Biochemist: The target is a Kribbella lipoprotein, or possibly one domain of it: MLLLLAVGCASLTGCGPGQSGMIGLSVDDAGRTIVVLQDCKGDIDKLKLVMLGRLKTDPETVLVEWSNPKSPKGVVQFPLVEGAGKWKPQSPVPEFDVTRHYQLRGKKENDWSNAIDITFTPTELKDLQPGQVLRWKRGLGEANEIVTMDEYTPKDCG

The starting minibinder is: MSLIEKAFYILFKAFDYVTFLEQTDDKKDRKYYKKKAKKLVKKLEKVVKKIESNEELKQKYAKELQILYEYLKEYKKVLKN

The two are predicted to dock like this:
């Protein structure tokens, strides 16, 4: 009976309640940083690149925004700096400063739903190799992990 | 990875534990995060000493070292409590 609502439970089997996906970072053969957006419901339409403060209580700075109201469900990949299609940065992506750390956030414009953020350092990007994806390791206080692209496309979203 | 890149990498790994420690009241979690952060601060201090012991690197990274000293001061303050 409620098992017959498996289609309605796709959001529960995908990214769990209140989650719309996950953001990872990879690199292509040319060395360009690639955004790997997992959009579980096809509703992530905004991205922000944020420079974090020295401490959690310090102000953060929004560096770059993206908007794509027609983002498809599934895994979308595009170069961070150059963009692709409607995922073009609205301002230039700066060179990253080794003395800072950054976060890429994704959300639906008029909703509380958002993707799991990725917080990263320039060194983590420099160390990536093609075929690897940097993503947040799930768990409180856990650092990022490197996985393969096959591992990154999690069955959680279906 | 250069010594200065390694220093900031370690610093920002510690950042998560230090900031989470400021946000939780659970005694077991606080003990765990304090232990993790202290270990990383100790590793960071070793890297900073390597930079300081090399006069060429010390001069090259003088500004970055000042940033690291400020972070270390704040992290140690949090970890004292």
């Amino acid at each position: 009976m409620l098992l017959l609502l498996a289609v309605g439970c796709a959001s529960l089997t995908g990214c769990g309640p209140g989650q719309s996906g996950m953001i990872g970072l990879s690199v292509d053969d040319a060395g360009r940083t690639i955004v790997v957006l997992q959009d579980c419901k096809g509703d992530i339409d905004k991205l922000k690149l944020v420079m974090l403060g020295r401490l959690k209580t310090d102000p953060e700075t929004v560096l770059v925004e993206w908007s794509n109201p027609k983002s498809p469900k599934g895994v979308v990949q595009f170069p961070l700096v150059e963009g692709a299609g409607k995922w073009k940065p609205q301002s230039p992506v700066p060179e990253f400063d080794v003395t800072r750390h950054y976060q890429l956030r994704g959300k639906k414009e008029n909703d509380w739903s958002n993707a799991i953020d990725i917080t990263f350092t320039p060194t983590e990007l420099k160390d990536l190799q093609p075929g690897q994806v940097l993503r947040w390791k799930r768990g409180l206080g856990e650092a990022n992990e490197i996985v393969t692209m096959d591992e990154y496309t999690p069955k959680d979203c279906g | 990875m250069s010594l200065i890149e390694k220093a900031f990498y370690i610093l920002f790994k510690a950042f998560d534990y230090v900031t989470f420690l400021e946000q939780t009241d659970d005694k077991k979690d606080r003990k765990y995060y304090k232990k993790k952060a202290k270990k990383l601060v100790k590793k960071l201090e070793k890297v900073v000493k390597k930079i300081e012991s090399n006069e060429e690197l010390k001069q090259k990274y003088a500004k970055e070292l000042q940033i690291l000293y400020e972070y270390l001061k704040e992290y140690k303050k949090v970890l004292k409590n």

Where do they meet?

Structural biologist: Binder helix 1 lies across target Val98 to His101 and Thr121 to Lys126. Helix 2 reaches the target loop at Leu140, and helix 3 the loop at Arg54 and Leu55. No binder here was made or tested; structures and binding effects are all predictions. Each round is compared with the best design so far, the reference.

Biochemist: Does p.Glu5Ile + p.Tyr71Glu leave the binder's affinity intact?

Structural biologist: No, predicted affinity drops sharply. Isoleucine cannot keep Glu5's salt bridge to target Lys126, and glutamate removes the ring lying against target Arg54. The variant cannot be placed reliably, and either replacement could be responsible.

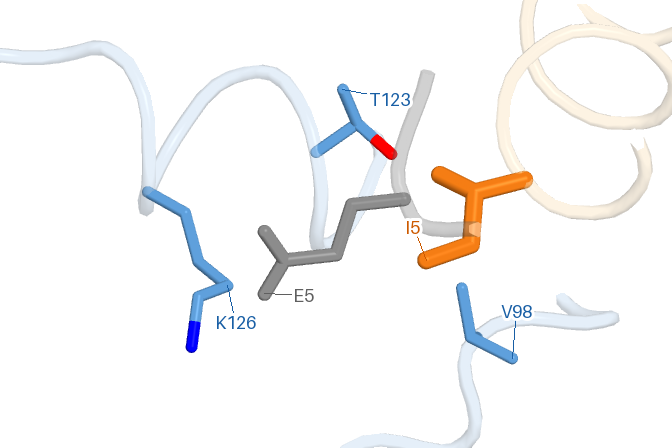
Position 5 in p.Glu5Ile beside target Val98, Thr123 and Lys126, with the old side chain gray, the new one orange and target residues blue. Only one of the repeated predictions is pictured each time, with dashes for its possible hydrogen bonds; the text goes by what most predictions agree on, which may be fewer bonds.

Biochemist: Any binding benefit from p.Asp16Val?

Structural biologist: None; it's a predicted liability. Asp16, in helix 1, has no consistent partner, and valine only grazes target Trp136. Binder Phe12 gains target Thr119 but loses Thr99 and Arg100, possibly a poor trade here.

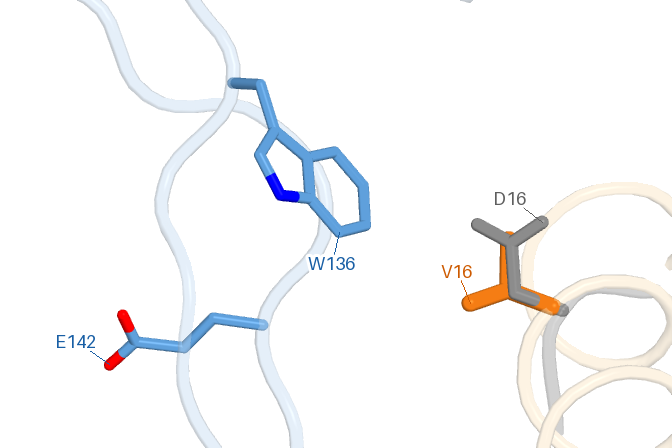
The p.Asp16Val replacement near target Trp136 and Glu142.

Biochemist: Rank p.Phe12Tyr + p.Tyr33Arg against the reference: which binds more strongly?

Structural biologist: The reference is predicted to. Phe12 nestles among target Thr99, Arg100, His101 and Thr121, while Tyr33 hydrogen-bonds to the backbone of target Leu140. An extra hydroxyl may fit poorly at 12, but the variant's placement is uncertain and the replacements aren't separated.

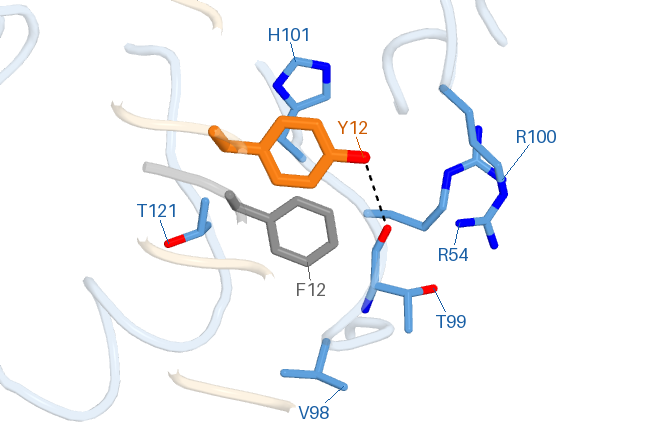
The p.Phe12Tyr replacement amid target Thr99, Arg100, His101 and Thr121.

Biochemist: Does the p.Phe8Tyr + p.Phe12Asp variant bind less well?

Structural biologist: Yes, far less well in the prediction, with no dependable arrangement. Phe8 normally covers target Val98 and Thr99, next to Phe12. Both replacements make this greasy face more polar, and burying aspartate is probably costly.

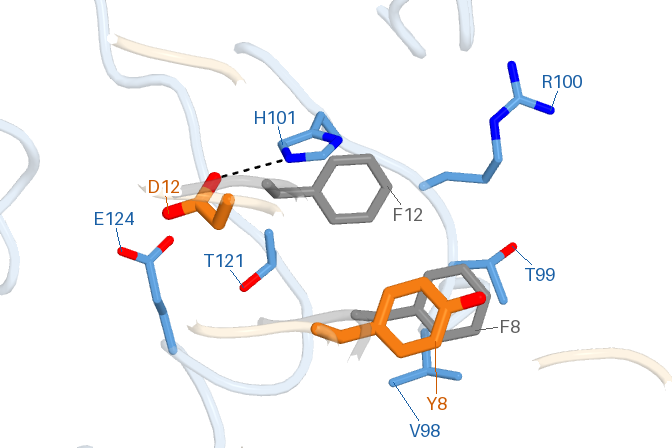
The p.Phe8Tyr + p.Phe12Asp replacements near target Val98, Thr99, His101 and Thr121.

Biochemist: Is binding better after p.Phe15Trp + p.Thr19Val, or not?

Structural biologist: Better, yes, as modelled, and this becomes the reference. Tryptophan keeps phenylalanine's partners, target Leu55 and His101, while valine gives up threonine's contact with target Lys56. The larger ring may bury more surface, though the credit belongs to the pair.

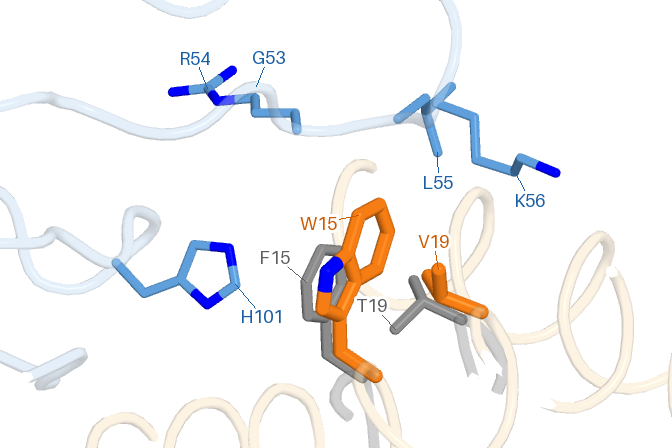
The p.Phe15Trp + p.Thr19Val replacements beside target Leu55, Lys56 and His101.

Biochemist: Is the p.Phe8Leu variant a tighter or a looser binder?

Structural biologist: Much looser, by prediction, and it cannot be positioned with confidence. Leucine is still hydrophobic, so covering target Val98 and Thr99 seems to require the ring's size or flatness.

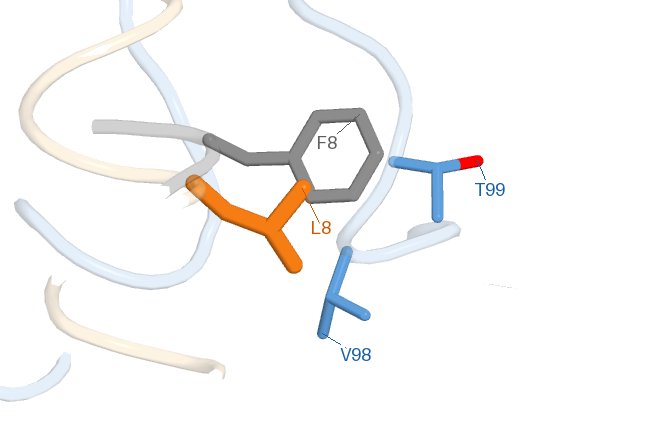
The p.Phe8Leu replacement beside target Val98 and Thr99.

Biochemist: Does affinity survive p.Phe8Leu + p.Ile67Val?

Structural biologist: No, computed affinity falls steeply, again without a trustworthy placement. Ile67, in helix 3, also touches target Thr99, so both side chains there shrink. Leu8 alone does comparable damage, so we learn little about Val67.

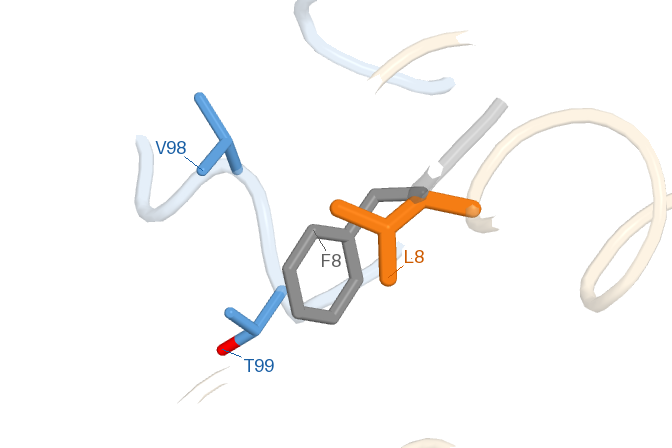
Position 8 of the p.Phe8Leu + p.Ile67Val variant, with target Val98 and Thr99.

Biochemist: Anything gained from p.Tyr17Asn + p.Tyr32Val?

Structural biologist: Yes, a predicted benefit, and both carry forward. Tyr17's hydrogen bond to the target Gly141 backbone gives way to a light touch. Tyr32 only skims target Glu142, whereas valine rests on Leu140. Binder Asp29 also gains Leu140, and Tyr33 and Lys36 gain Gly141. Smaller side chains may let helix 2 settle against this loop.

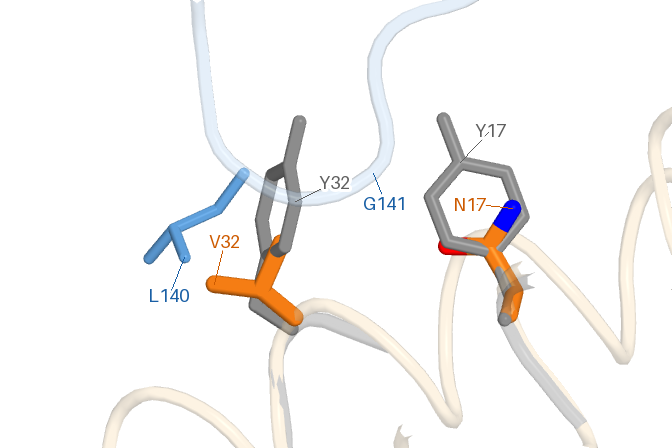
The p.Tyr17Asn + p.Tyr32Val replacements near target Leu140 and Gly141, with the old binder laid onto the new pose.

Biochemist: Which binds more strongly, p.Lys36Arg + p.Glu74Asp or the reference?

Structural biologist: The reference appears stronger in the model. Arginine keeps lysine's salt bridge to target Glu142 and adds a hydrogen bond to the Leu140 backbone. The acid at 74 leaves target Lys56 for Arg54 and Leu55. But binder Glu22 loses its salt bridge to Lys56, and Tyr71 its hydrogen bond to the Arg54 backbone, which may outweigh the gains.

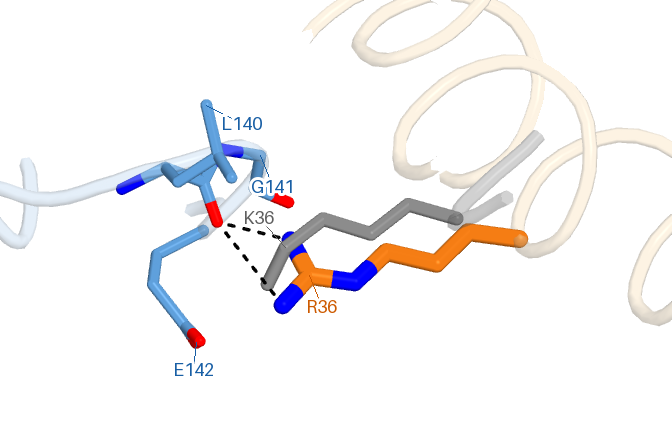
The p.Lys36Arg replacement beside target Leu140, Gly141 and Glu142.

Biochemist: Does p.Lys36Glu bind less well than the reference?

Structural biologist: Yes, it's expected to. Lysine lies along target Gly141 and pairs with Glu142; glutamate holds neither. Like charges probably repel here.

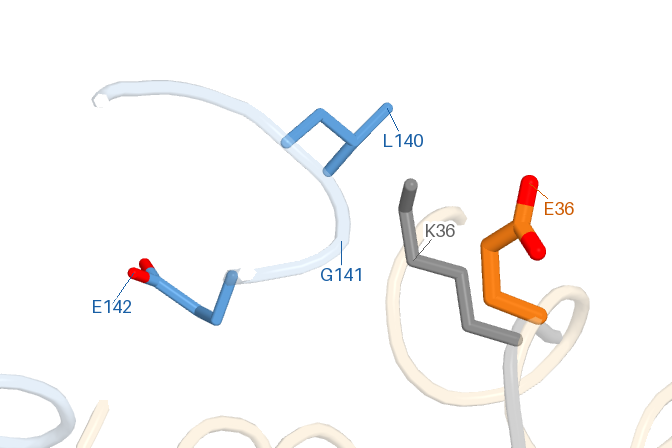
The p.Lys36Glu replacement near target Leu140, Gly141 and Glu142.

Biochemist: Is binding better after p.Glu22Met + p.Glu74Tyr?

Structural biologist: No, it's predicted to be much worse. Both glutamates touch target Lys56, Glu22 through a salt bridge. Methionine finds no lasting partner and tyrosine moves to target Leu55, which apparently cannot make up for removing the acids around that lysine.

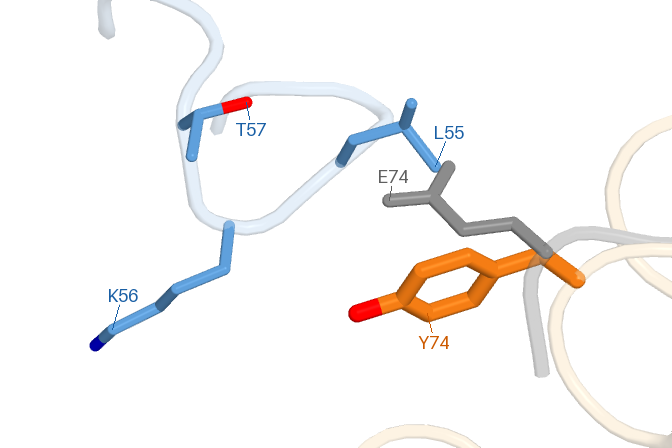
The p.Glu74Tyr replacement near target Leu55, Lys56 and Thr57.

Biochemist: Tighter or looser with p.Phe12Asn + p.Lys36Tyr?

Structural biologist: Far looser, as computed, with no credible binding geometry. The ring beside target His101 and Thr121 goes, along with the charge facing target Glu142. Either loss could matter.

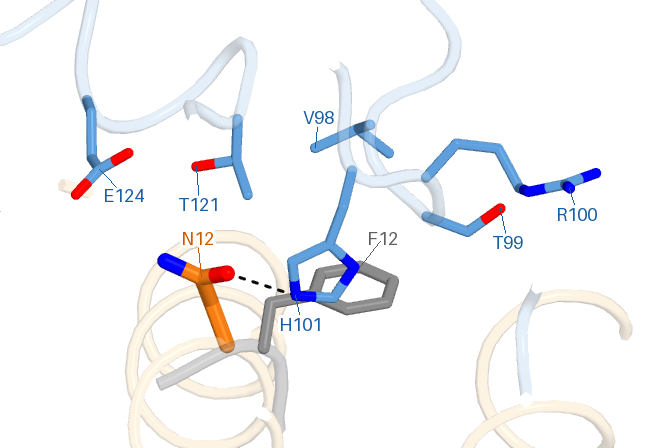
The p.Phe12Asn replacement amid target Thr99, Arg100, His101 and Thr121.

Biochemist: Does p.Trp15Glu leave affinity intact?

Structural biologist: No, modelled affinity drops heavily. In the reference, tryptophan sits against target Leu52 and His101. Glutamate hydrogen-bonds to His101, but the binder shifts, losing contacts that include Lys36's salt bridge. A polar bond seems a poor substitute for that broad ring.

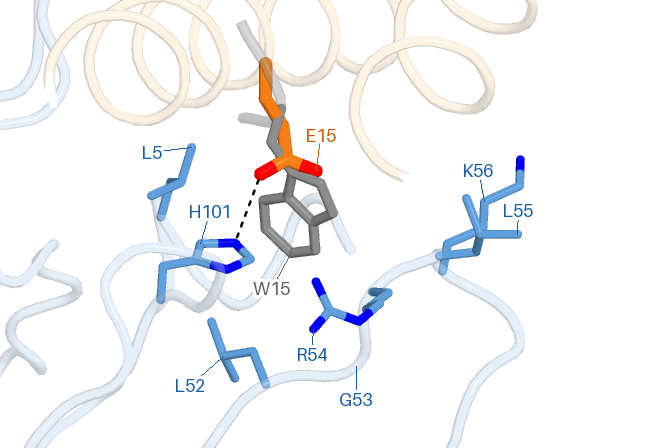
The p.Trp15Glu replacement near target Leu52, Leu55 and His101.

Biochemist: Any benefit from p.Trp15Phe + p.Val19Thr?

Structural biologist: None; restoring these starting residues weakens predicted binding. Phenylalanine keeps target His101 but misses Leu52, and threonine just brushes target Leu4 where valine has no regular partner. That fits a preference for the larger ring without isolating it.

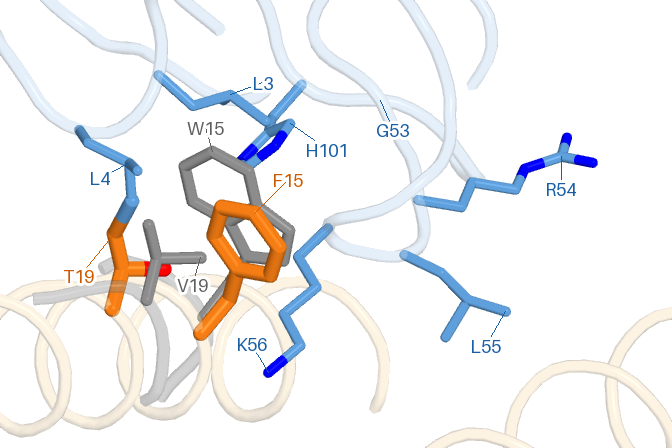
The p.Trp15Phe + p.Val19Thr replacements near target Leu4, Leu55 and His101.

Biochemist: How does p.Tyr9Lys + p.Phe20Tyr rank against the reference?

Structural biologist: The reference is predicted to bind much more strongly. Tyr9 leans on target Glu124; lysine instead touches Thr123 and forms a salt bridge with Asp127. Neither ring at 20 has a steady partner. Losing Tyr9's flat surface may matter, but the contacts don't explain so large a drop.

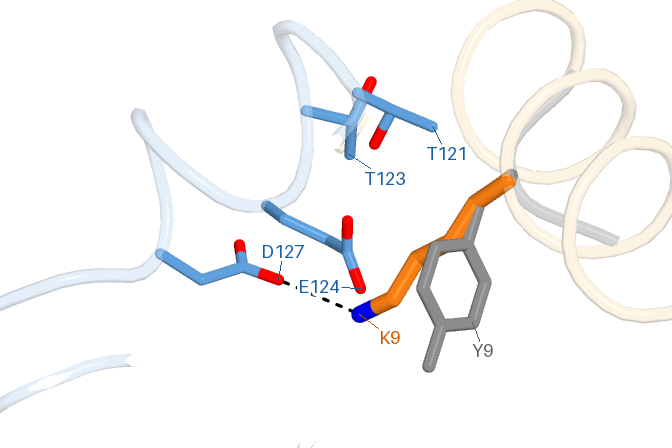
The p.Tyr9Lys replacement near target Thr123, Glu124 and Asp127.

Biochemist: Does p.Glu5His + p.Tyr33His bind less well?

Structural biologist: Yes, far less well by prediction. His5 touches target Val98 and its backbone hydrogen-bonds to Thr123, but the salt bridge to Lys126 is gone. His33 keeps target Leu140 and loses Gly141, as does binder Lys36 at Gly141. Both patches may be weakened.

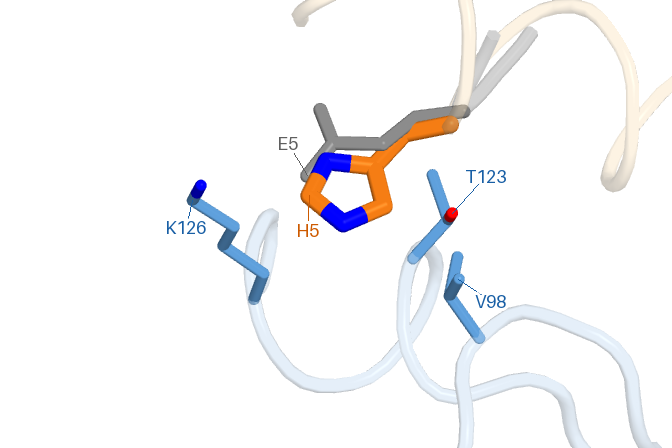
The p.Glu5His replacement beside target Val98, Thr123 and Lys126.

Biochemist: Is binding better after p.Asp29Glu, or not?

Structural biologist: Not better; predicted binding is essentially unchanged, so Asp29 stays. Either acid rests against target Leu140, and the extra methylene seems to add little.

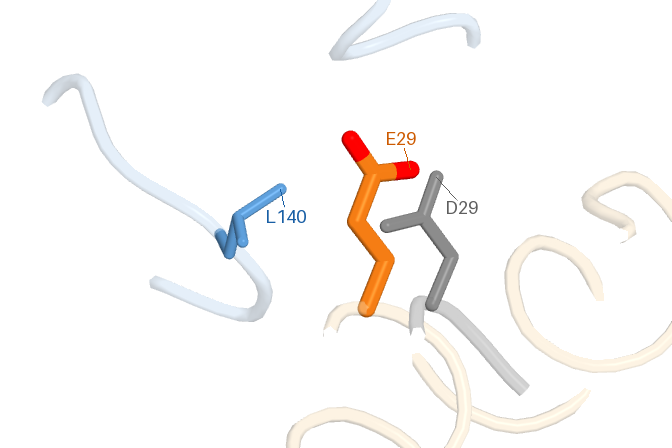
The p.Asp29Glu replacement beside target Leu140.

Biochemist: Is p.Asp16Asn + p.Glu74Ala a tighter or a looser binder?

Structural biologist: Much looser, in the model. Position 16 trades faint contacts with target His101 and Thr119 for faint ones with Trp136, Glu142 and Ala143. Ala74 touches target Leu55 instead of Lys56, and binder Glu22 loses its salt bridge to Lys56. Disturbing that lysine's surroundings may again be the cost.

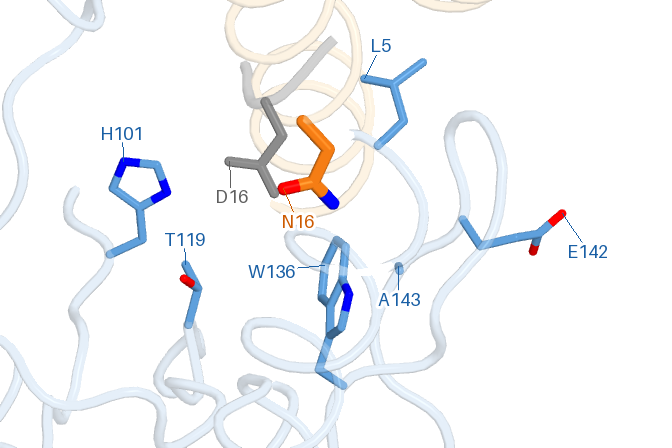
The p.Asp16Asn replacement near target His101, Thr119, Trp136, Glu142 and Ala143.

Biochemist: Does p.Asp16Val leave the present reference's affinity intact?

Structural biologist: Predicted affinity actually increases, so valine is kept. Where aspartate hardly engages target His101 and Thr119, valine now sits against Trp136, a suitably nonpolar partner. The binder shifts: Phe12 exchanges target Thr99 and Arg100 for Thr119 and Glu124, and Trp15 gains Thr119. Since this replacement hurts the starting design, its value seems to depend on the intervening changes.

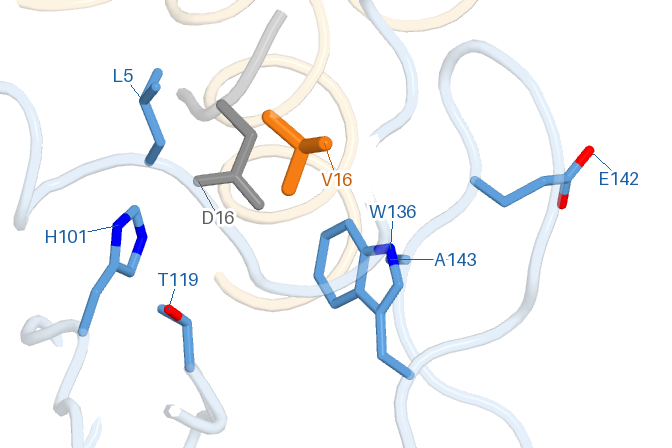
The p.Asp16Val replacement near target His101, Thr119 and Trp136.

Biochemist: Which design is best overall?

Structural biologist: That one, carrying p.Phe15Trp + p.Asp16Val + p.Tyr17Asn + p.Thr19Val + p.Tyr32Val. It is predicted to bind far better than the start, with a confidently modelled interface.

Its sequence is: MSLIEKAFYILFKAWVNVVFLEQTDDKKDRKVYKKKAKKLVKKLEKVVKKIESNEELKQKYAKELQILYEYLKEYKKVLKN

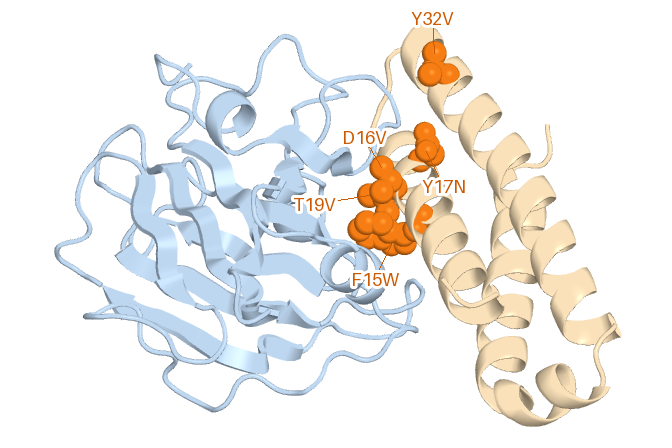
The whole final complex, with the target pale blue, the binder pale orange and side chains that differ from the start as orange spheres.

Biochemist: So what does this target want from a binder?

Structural biologist: The predictions favor an aromatic face on helix 1: Phe8 on target Thr99, Phe12 among His101, Thr119 and Thr121, and Trp15 against Leu52 and His101. In this setting they also favor valine at 16 against target Trp136, with binder Val19 and Phe20 meeting target Leu5. Around target Leu140 and Gly141, they favor the smaller Asn17 and Val32 as a pair, with Tyr33 retained.

Complementary charges surround that face: binder Lys36 for target Glu142, Glu5 for Lys126, and Glu22 for Lys56. The evidence for those acids, and for keeping binder Tyr9, Phe12, Tyr33, Tyr71 and Glu74, comes only from paired replacements. The clearest things to avoid are leucine at 8 and glutamate at 15 or 36, and the predictions also discourage trading an established ring or salt bridge for new polar contacts.